# Editing a nanobody against CheW

The target was the chemotaxis protein CheW from Carnobacterium, or possibly one domain of it: MEKFIVFTSNHQNFAIPITDVEKIIIMEQPTKIPDTSSYLLGAIPYDENLLPIIDLSERLFKQATAITATTKVIVAEWKTFKIGLVVDDVLSVSNFEEVQAEEA

The starting nanobody, numbered sequentially rather than by an antibody scheme, was: EVQLQASGGGLVQAGGSLRLSCAASGRTSNLGTMAWFRQAPGKEREFVTAIELLFGDTSYTDSVKGRFTISRDNAKNTVYLEMNSLKPEDTAVYYCATPKPPFLWPSPKEKLYGYWGQGTQVTVSS

Predicted complex (target, then binder):
């Protein structure tokens, strides 16, 4: 049974297959990268590499995520590398039927 | 609710071009992924292409690679499908769709798409 992580960004539900998620971490202050898009908050050290930190709400809705001490980052595989997605909250791990039912 | 309006279909001769549009409106108008599917008469609906709206990454079914281009206009919440070098086998009703809830990656899995436009007819004559 395929499972999904359900999370929120700008008060909207999103899903990502759990097989694309390495883990969920607490937001660390990223090192800013000059001359980049507003949704790229910067990078943090991660597993001997750099993890780019993307503010999903800024990218999709032009509204920066309000960062707090409990803000979560979903570490996801994208093509051949990892990215960190800043989200408002992580709600659940759900199967496909549960995800569709919640939207009904 | 998300509402999707597909348009731009028509009749064209083989080798010709068309541009389809899909405008999104409603409470989740800035969606993570938008896709085009098509259904020819008597056949199952099939995935054509998708674009994810975070980075603009795209996915295409093999039969349209190099001929079709999906793109977006974030200011208008509109996704386009430019179709070139059209063939009679491209004849179908073209539907735009978005996942429910939104996915961040382009996906060919029809089951993930919960919001669908009404479709626009594309007819390619030989």
């Amino acid at each position: 049974m395929e499972k999904f992580i359900v999370f929120t960004s700008n008060h909207q539900n999103f899903a990502i297959p759990i097989t694309d998620v390495e883990k969920i971490i607490i937001m660390e202050q990223p090192t800013k990268i000059p001359d980049t898009s507003s949704y790229l908050l910067g990078a943090i050290p991660y597993d001997e590499n750099l993890l780019p930190i993307i503010d999903l709400s800024e990218r999709l809705f032009k509204q920066a995520t309000a960062i707090t001490a409990t803000t979560k980052v979903i570490v996801a595989e994208w093509k051949t590398f990892k990215i960190g997605l800043v989200v408002d909250d992580v709600l659940s791990v759900s199967n496909f039927e549960e995800v569709q039912a919640e939207e009904a | 609710e998300v509402q999707l309006q597909a348009s731009g279909g028509g009749l064209v001769q083989a080798g010709g071009s068309l541009r389809l549009s899909c405008a999104a409106s409603g409470r989740t108008s800035n969606l993570g992924t938008m896709a085009w599917f098509r259904q020819a008469p008597g056949k199952e609906r099939e995935f054509v292409t998708a674009i994810e709206l975070l980075f603009g990454d795209t996915s295409y079914t093999d039969s349209v690679k190099g001929r079709f281009t999906i793109s977006r206009d974030n200011a208008k919440n509109t996704v386009y499908l430019e179709m070139n070098s059209l063939k009679p086998e491209d004849t179908a009703v073209y539907y735009c769709a978005t996942p429910k809830p939104p996915f961040l990656w382009p996906s060919p899995k029809e089951k993930l798409y919960g919001y669908w436009g009404q479709g626009t007819q594309v007819t390619v004559s030989s």

All structures and binding outcomes here are predictions from modeled complexes, not measurements.

1. The first mutant combined R27Q and K111D. Binder R27, in CDR1, had only grazed target Q12 and E103, while K111, in CDR3, had rested against target F96. What followed for predicted binding was impairment, and the starting sequence remained the best design so far. The mutant could not be placed reliably on the target. Both edits removed a positive charge near acidic target residues, and aspartate lacks the long hydrocarbon stem that lysine can lay against a ring, so either may have contributed.

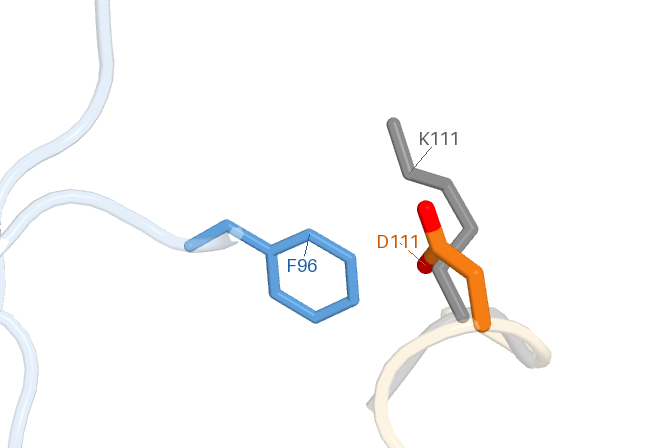
K111D near target F96, overlaid on the earlier design's pose, with the old side chain gray, the new one orange and target residues blue. The close-ups each come from a single predicted structure, whose polar contacts are dashed; the description keeps to bonds found in a majority of the models.

2. N30G and F103M came next. In CDR1, N30 had hydrogen-bonded to the backbone of target L60 and touched F61; in CDR3, F103 had lain against target F4 and A15. Once the edits were made, the modeled interaction was greatly strengthened, and both were carried forward. M103 kept the same two partners, G30 made no lasting contact, and binder L53 lost its backbone hydrogen bond to target R59. These contacts do not explain the gain, though a flexible methionine or a less constrained CDR1 may have eased the fit.

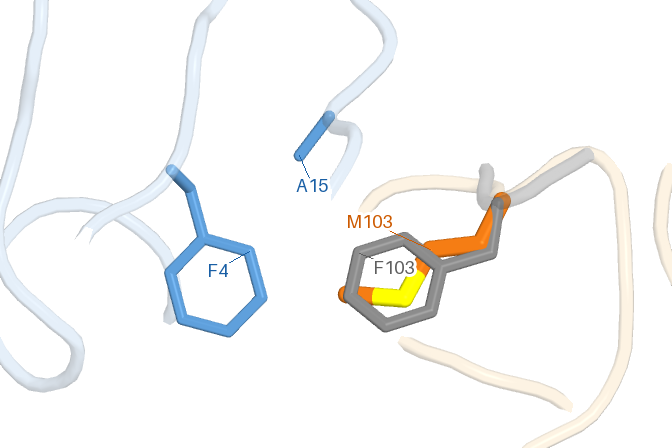
F103M beside target F4 and A15.

3. E52W and W105V altered two neighbors of target W78. E52, in CDR2, had hydrogen-bonded to it, while W105, in CDR3, had touched target I16, D20 and W78 and hydrogen-bonded to D20. The pair hurt predicted binding badly and was dropped. W52 leaned on W78 without a hydrogen bond, and V105 touched only I16 and D20. Binder L104 gained a backbone bond to target A15, but losing two side-chain hydrogen bonds and the large ring at 105 probably mattered more.

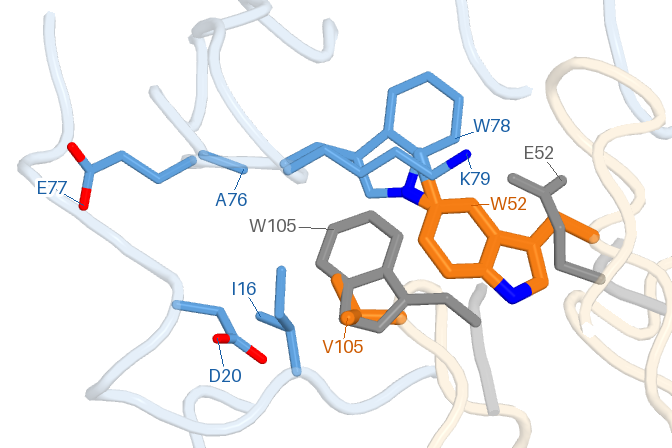
W105V and E52W among target I16, D20, A76, E77, W78 and K79.

4. L104S and K111M both fell in CDR3, where L104 had nestled against target F7, F14 and L56, and K111 against target F96. Following these edits, the target was predicted to be bound far more weakly than by the best design so far, and neither was kept. No dependable pose emerged. A small, polar serine would probably leave the hydrophobic patch around 104 unfilled, although the lost charge at 111 may also have counted.

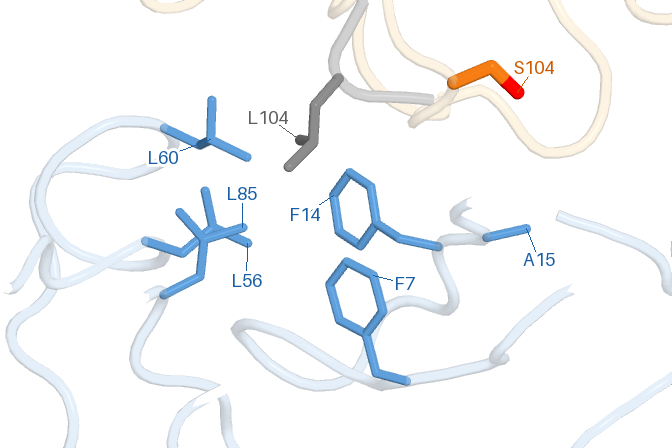
L104S, overlaid on the earlier design's pose, with target F7, F14, A15, L56, L60 and L85.

5. L53M was paired with K100G. In CDR2, L53 had touched target L60, and in CDR3 the backbone of K100 had hydrogen-bonded to target Q100. With these edits in the sequence, predicted affinity was much lower, and both were discarded. The model found no convincing placement. Glycine can still make a backbone bond, but its freedom may have loosened CDR3; the share due to methionine could not be separated.

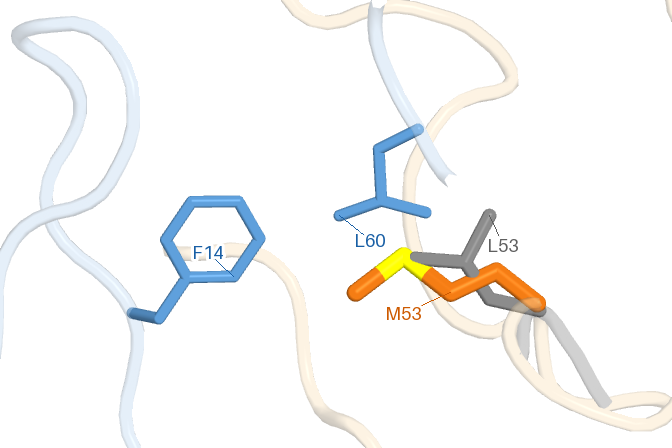
L53M near target F14 and L60.

6. The binder was changed by L53R and L104Q, replacing the leucine that had met target L60 and the one that had met target F7, F14 and L56. The predicted result was severe impairment, so both leucines stayed. The mutant's position on the target was uncertain. Each edit brought a polar group to a hydrophobic surface, where shedding water is costly, and R53 may also have been repelled by target R59.

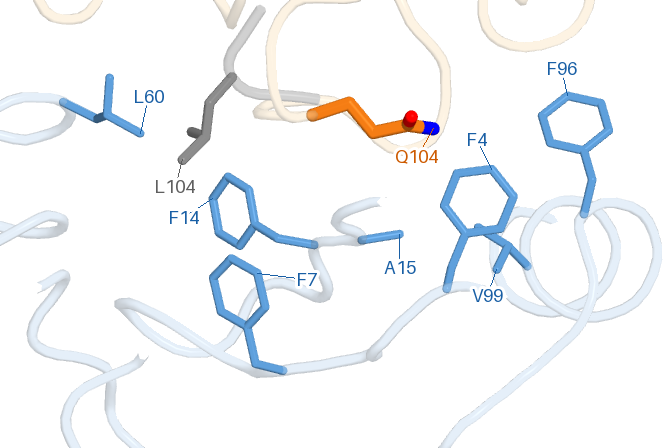
L104Q with target F4, F7, F14, A15, L60, F96 and V99.

7. K100R and L104F replaced the lysine whose backbone had bonded to target Q100 and the leucine beside target F7, F14 and L56. Once they were made, the modeled interaction was undermined, and the pair was set aside. Yet R100 kept the backbone bond and reached target E103, F104 added target L60 to the leucine's partners, and CDR1 and CDR2 gained contacts. The contacts do not account for the decline; possibly the rigid ring fitted less comfortably than leucine.

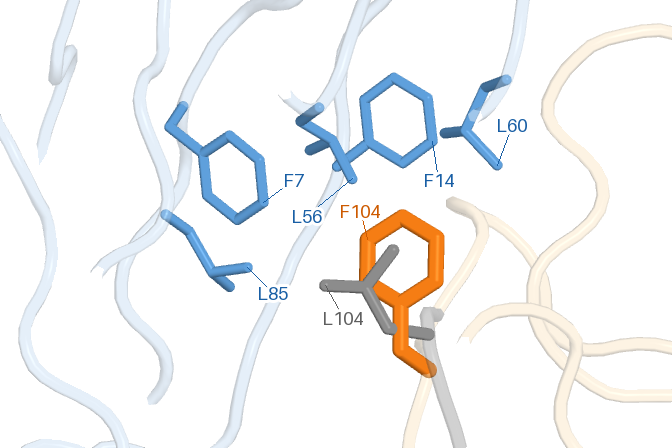
L104F among target F7, F14, L56, L60 and L85.

8. The next mutant carried D57W and L112N. D57, in CDR2, had formed a salt bridge with target K79, and L112, in CDR3, had lain against target F4 and F96. These edits did serious harm to predicted binding and were not retained. W57 touched target W78 and F81 but could not pair with the lysine, and N112 touched only F96. Despite new contacts elsewhere, binder L53 lost target L60 and binder F55 lost W78. The added aromatic surface apparently could not repay a broken charge pair and a polar group beside a ring.

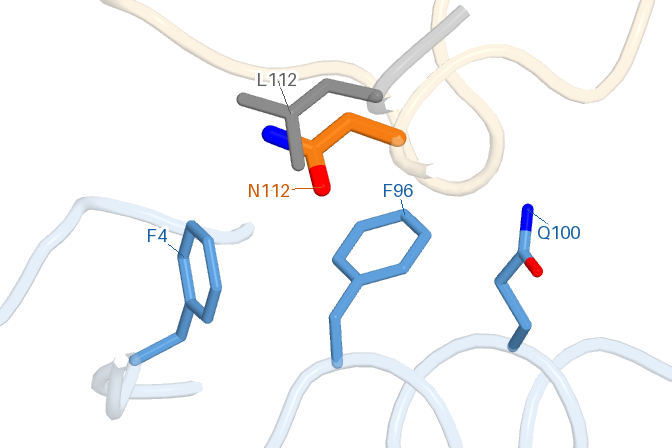
L112N with target F4, F96 and Q100.

9. P102I and L104I placed two isoleucines in CDR3. P102 had touched target F14 and made a backbone-to-backbone hydrogen bond with A15, while L104 had met target F7, F14 and L56. Following the edits, the target was expected to be bound less well, and the best design so far stood. I102 preserved both of proline's interactions, but I104 merely brushed target L56 and L85, and binder L112 lost target F4. Isoleucine branches closer to the backbone than leucine, which probably kept it from reaching the aromatic rings at 104.

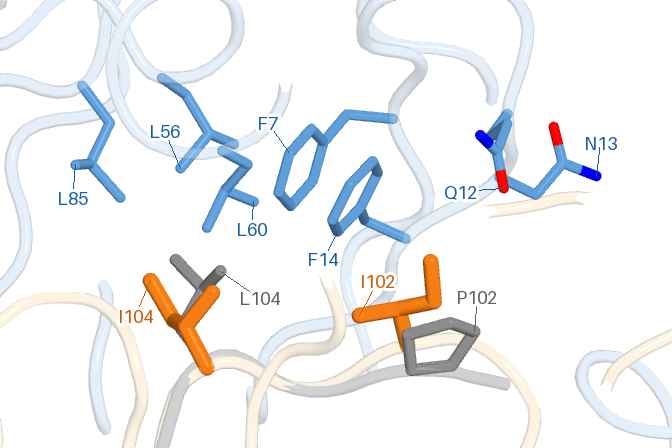
L104I and P102I with target F7, Q12, N13, F14, L56, L60 and L85.

10. K100R was next combined with P102L. The backbone of K100 had bonded to target Q100, and P102 had touched target F14 and bonded to the A15 backbone. With these edits in place, predicted affinity was higher, and this mutant became the best design so far. R100 kept its backbone bond, added hydrogen bonds to both the backbone and side chain of Q100, and touched target E103. L102 kept proline's interactions and also reached target Q12. Arginine's several donors and leucine's reach plausibly helped, but neither earned sole credit: R100 had not made those extra bonds in mutant 7.

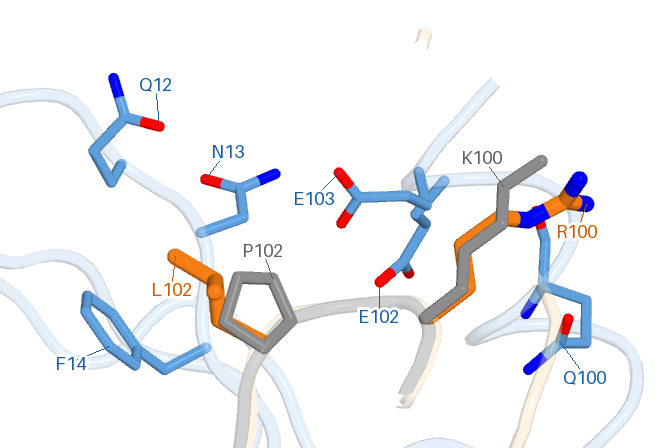
K100R and P102L with target Q12, N13, F14, Q100, E102 and E103.

11. The binder was then changed by W105F and K109R, both in CDR3. W105 had touched target I16, D20 and W78 and hydrogen-bonded to D20, and K109 had formed a salt bridge with target E2. A large predicted impairment followed, and neither edit was kept. R109 preserved the bridge, while F105 touched target I16, A76 and W78 but lost D20. Binder E52 also lost its hydrogen bond to W78. Phenylalanine lacks tryptophan's ring NH, a likely part of the cost.

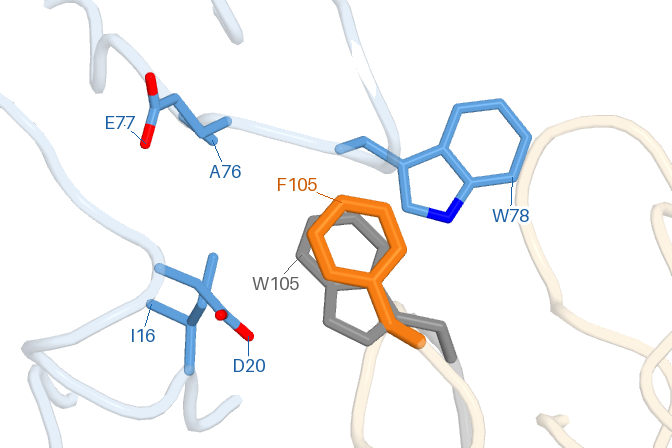
W105F with target I16, D20, A76, E77 and W78.

12. L53G removed the side chain that had met target L60, and M103F restored the original ring where methionine had touched target F4 and A15. Once both were made, the modeled interaction was greatly undermined, and they were dropped. G53 made only a backbone hydrogen bond to target R59, and F103 added target P17. Binder E52 lost its bond to target W78, and binder F55 lost target Y39 and R59, suggesting that CDR2 had shifted in response to one edit or both.

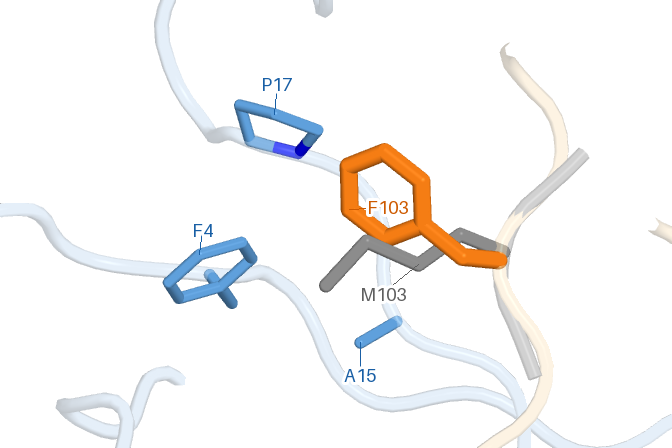
M103F beside target F4, A15 and P17.

13. P101D was tried with K109R. In CDR3, P101 had sat among target N13, A15, V99 and E103, and K109 had paired with target E2. The combination was very damaging to predicted binding and was discarded. No trustworthy complex was obtained. Aspartate would remove proline's restraint on the loop and put a negative charge near E103, either of which could have disturbed docking, though R109 could not be cleared.

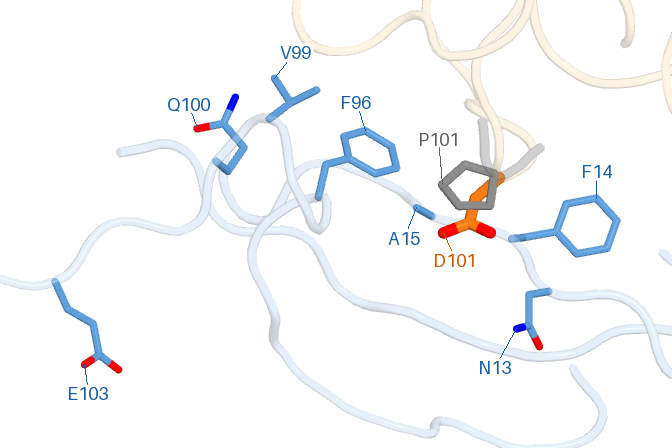
P101D with target N13, F14, A15, F96, V99, Q100 and E103.

14. S107A and K109R altered a CDR3 serine with no persistent target contact and the lysine paired with target E2. Following these edits, the target was predicted to be bound much less well, and both were left behind. A107 stayed clear of the target, R109 kept the bridge, and binder R27 gained a salt bridge to target E103. The contacts offer no explanation. Serine may have supported the loop's shape, or arginine, present in three unfavorable pairs, may have suited 109 poorly.

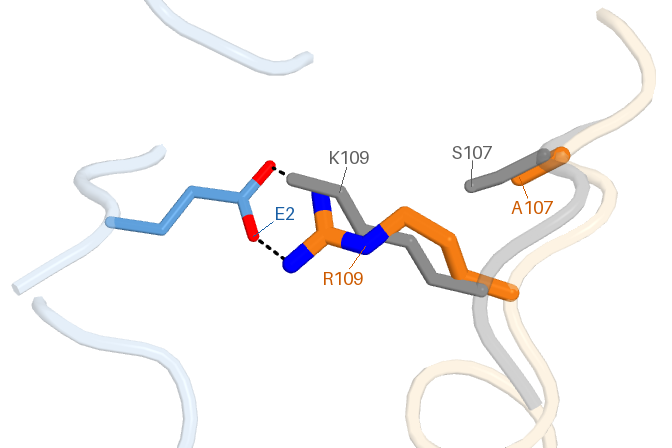
K109R and S107A, shown with target E2.

15. E52V and R100A replaced two hydrogen-bonding residues. E52 had touched and bonded to target W78, and R100 had bonded to target Q100 and touched E103. With the edits in the sequence, computed affinity was far lower, and the best design so far was unchanged. The mutant had no well-defined pose. Neither new side chain can form hydrogen bonds, so anchors in CDR2 and CDR3 were probably weakened together.

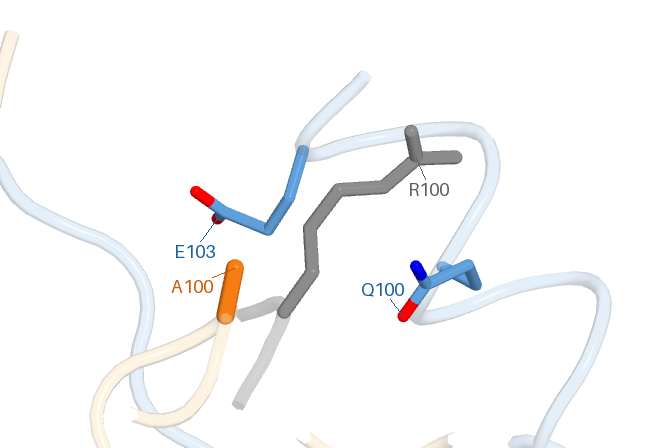
R100A near target Q100 and E103.

16. The binder was changed by R100L and K109I, at the arginine that had engaged target Q100 and E103 and the lysine bridged to target E2. Predicted binding suffered heavily, and neither edit survived. L100 retained the backbone bond and the E103 contact but none of arginine's side-chain bonds, and I109 scarcely reached E2. Binder E52 and F55 lost interactions too. Hydrocarbon side chains appeared to be poor substitutes where the target presented amide and acidic groups.

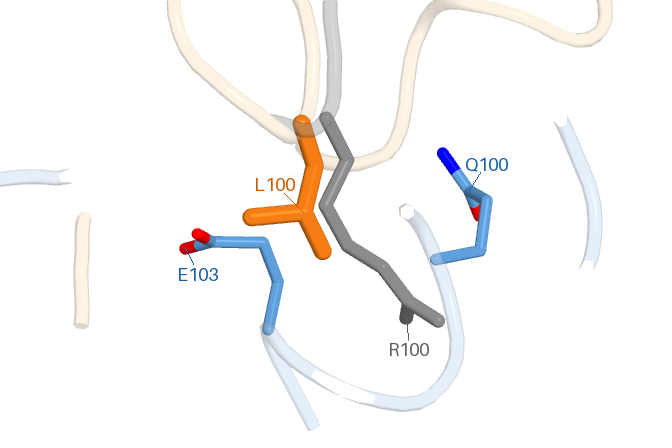
R100L near target Q100 and E103.

17. M103F and W105F put phenylalanine where methionine had touched target F4 and A15, and where tryptophan had met target I16, D20 and W78. Once they were made, the predicted interaction was much weakened, and both were rejected. F103 kept the same partners, but F105 lost D20 and its hydrogen bond. As in mutant 12, binder E52 lost its bond to W78 and binder F55 lost target Y39 and R59, hinting that edits in CDR3 could unsettle CDR2.

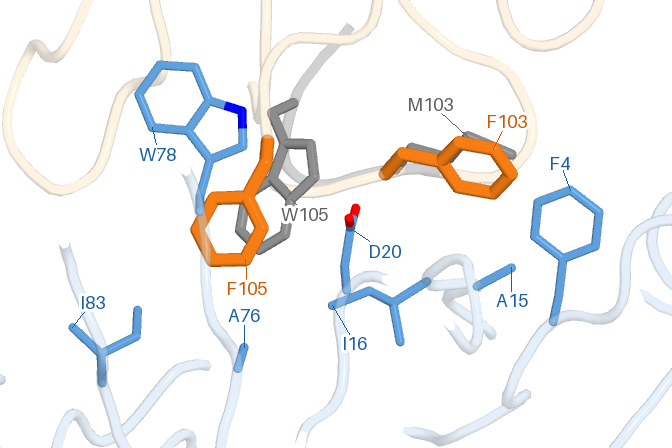
W105F and M103F with target F4, A15, I16, D20, A76, W78 and I83.

18. P101D was combined with W105F. P101 had contacted target N13, A15, V99 and E103, while W105 had lain against target I16 and W78 and bonded to D20. These edits hurt predicted binding severely and were not carried forward. The model could not settle on a pose. The same had happened in mutant 13, whereas both other W105F mutants had docked, which pointed tentatively to D101 as the more disruptive edit.

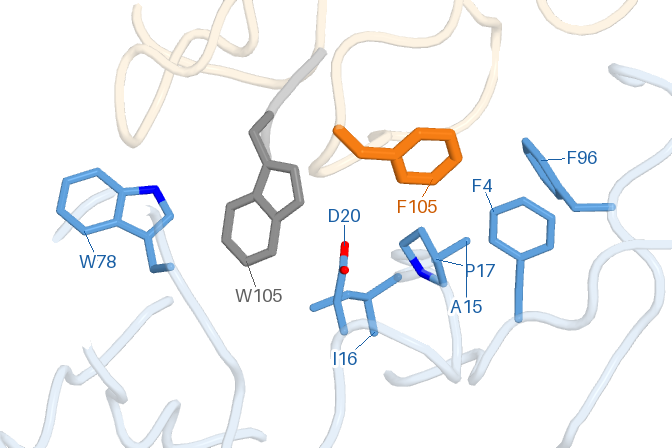
W105F with target F4, A15, I16, P17, D20, W78 and F96.

19. R100K and K111T replaced the arginine that had engaged target Q100 and E103 and the lysine resting on target F96. Following the edits, the target was expected to be bound far more weakly than by the best design so far, and both were dropped. K100 kept the backbone bond and E103 contact but lacked arginine's extra hydrogen bonds. T111 gave up F96 and bonded to target Q100 through its backbone. Lysine at 100 had served in earlier designs, so the shorter side chain at 111 may well have shared the blame.

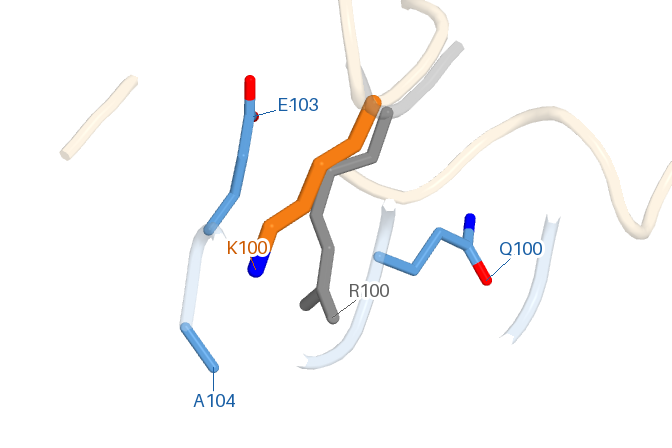
R100K with target Q100, E103 and A104.

The best design overall was mutant 10, carrying N30G, K100R, P102L and F103M. It was predicted to bind far better than the starting nanobody, although its modeled interface was only moderately certain.

Its sequence was: EVQLQASGGGLVQAGGSLRLSCAASGRTSGLGTMAWFRQAPGKEREFVTAIELLFGDTSYTDSVKGRFTISRDNAKNTVYLEMNSLKPEDTAVYYCATPRPLMLWPSPKEKLYGYWGQGTQVTVSS

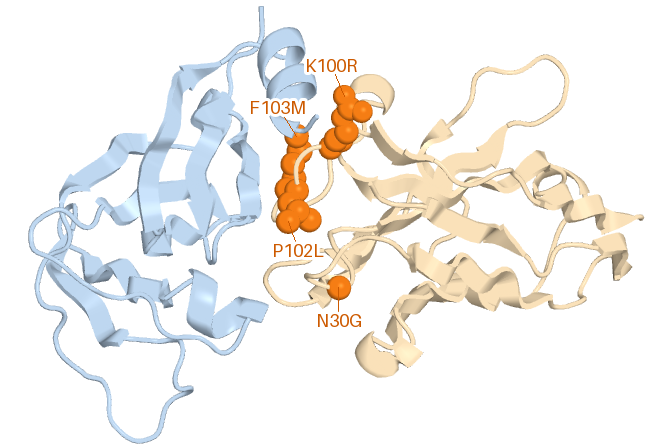
The whole final complex, with the target pale blue, the binder pale orange and the side chains that differ from the start as orange spheres.

Because edits always came in pairs, the preferences at single positions remain inferences. The predictions favored a CDR3 with a hydrophobic center: P101 against target N13, A15 and V99, L102 against target F14 with a backbone bond to A15, flexible M103 against target F4, and L104 against target F14 and L56. Binder L112 and the long stem of K111 covered target F96. Around this center, they favored matched polar groups: R100 for target Q100, the ring NH of W105 for target D20, and K109 for target E2. In CDR2, they favored E52 bonded to target W78, D57 paired with target K79, and hydrophobic L53 and F55 against target L60 and W78, respectively. Glycine at 30 in CDR1 was compatible with the best predicted binding.

The predictions argued against polar residues at binder positions 53, 104 and 112, an acid at 101, a smaller side chain at 105, and hydrophobic replacements for the charged residues at 52, 57, 100 and 109. Even conservative exchanges, such as isoleucine or phenylalanine at 104 and arginine at 109, appeared only in mutants predicted to bind less well. Additional contacts alone were a poor guide; the favored design matched the shape of each hydrophobic patch while keeping its hydrogen bonds and salt bridges.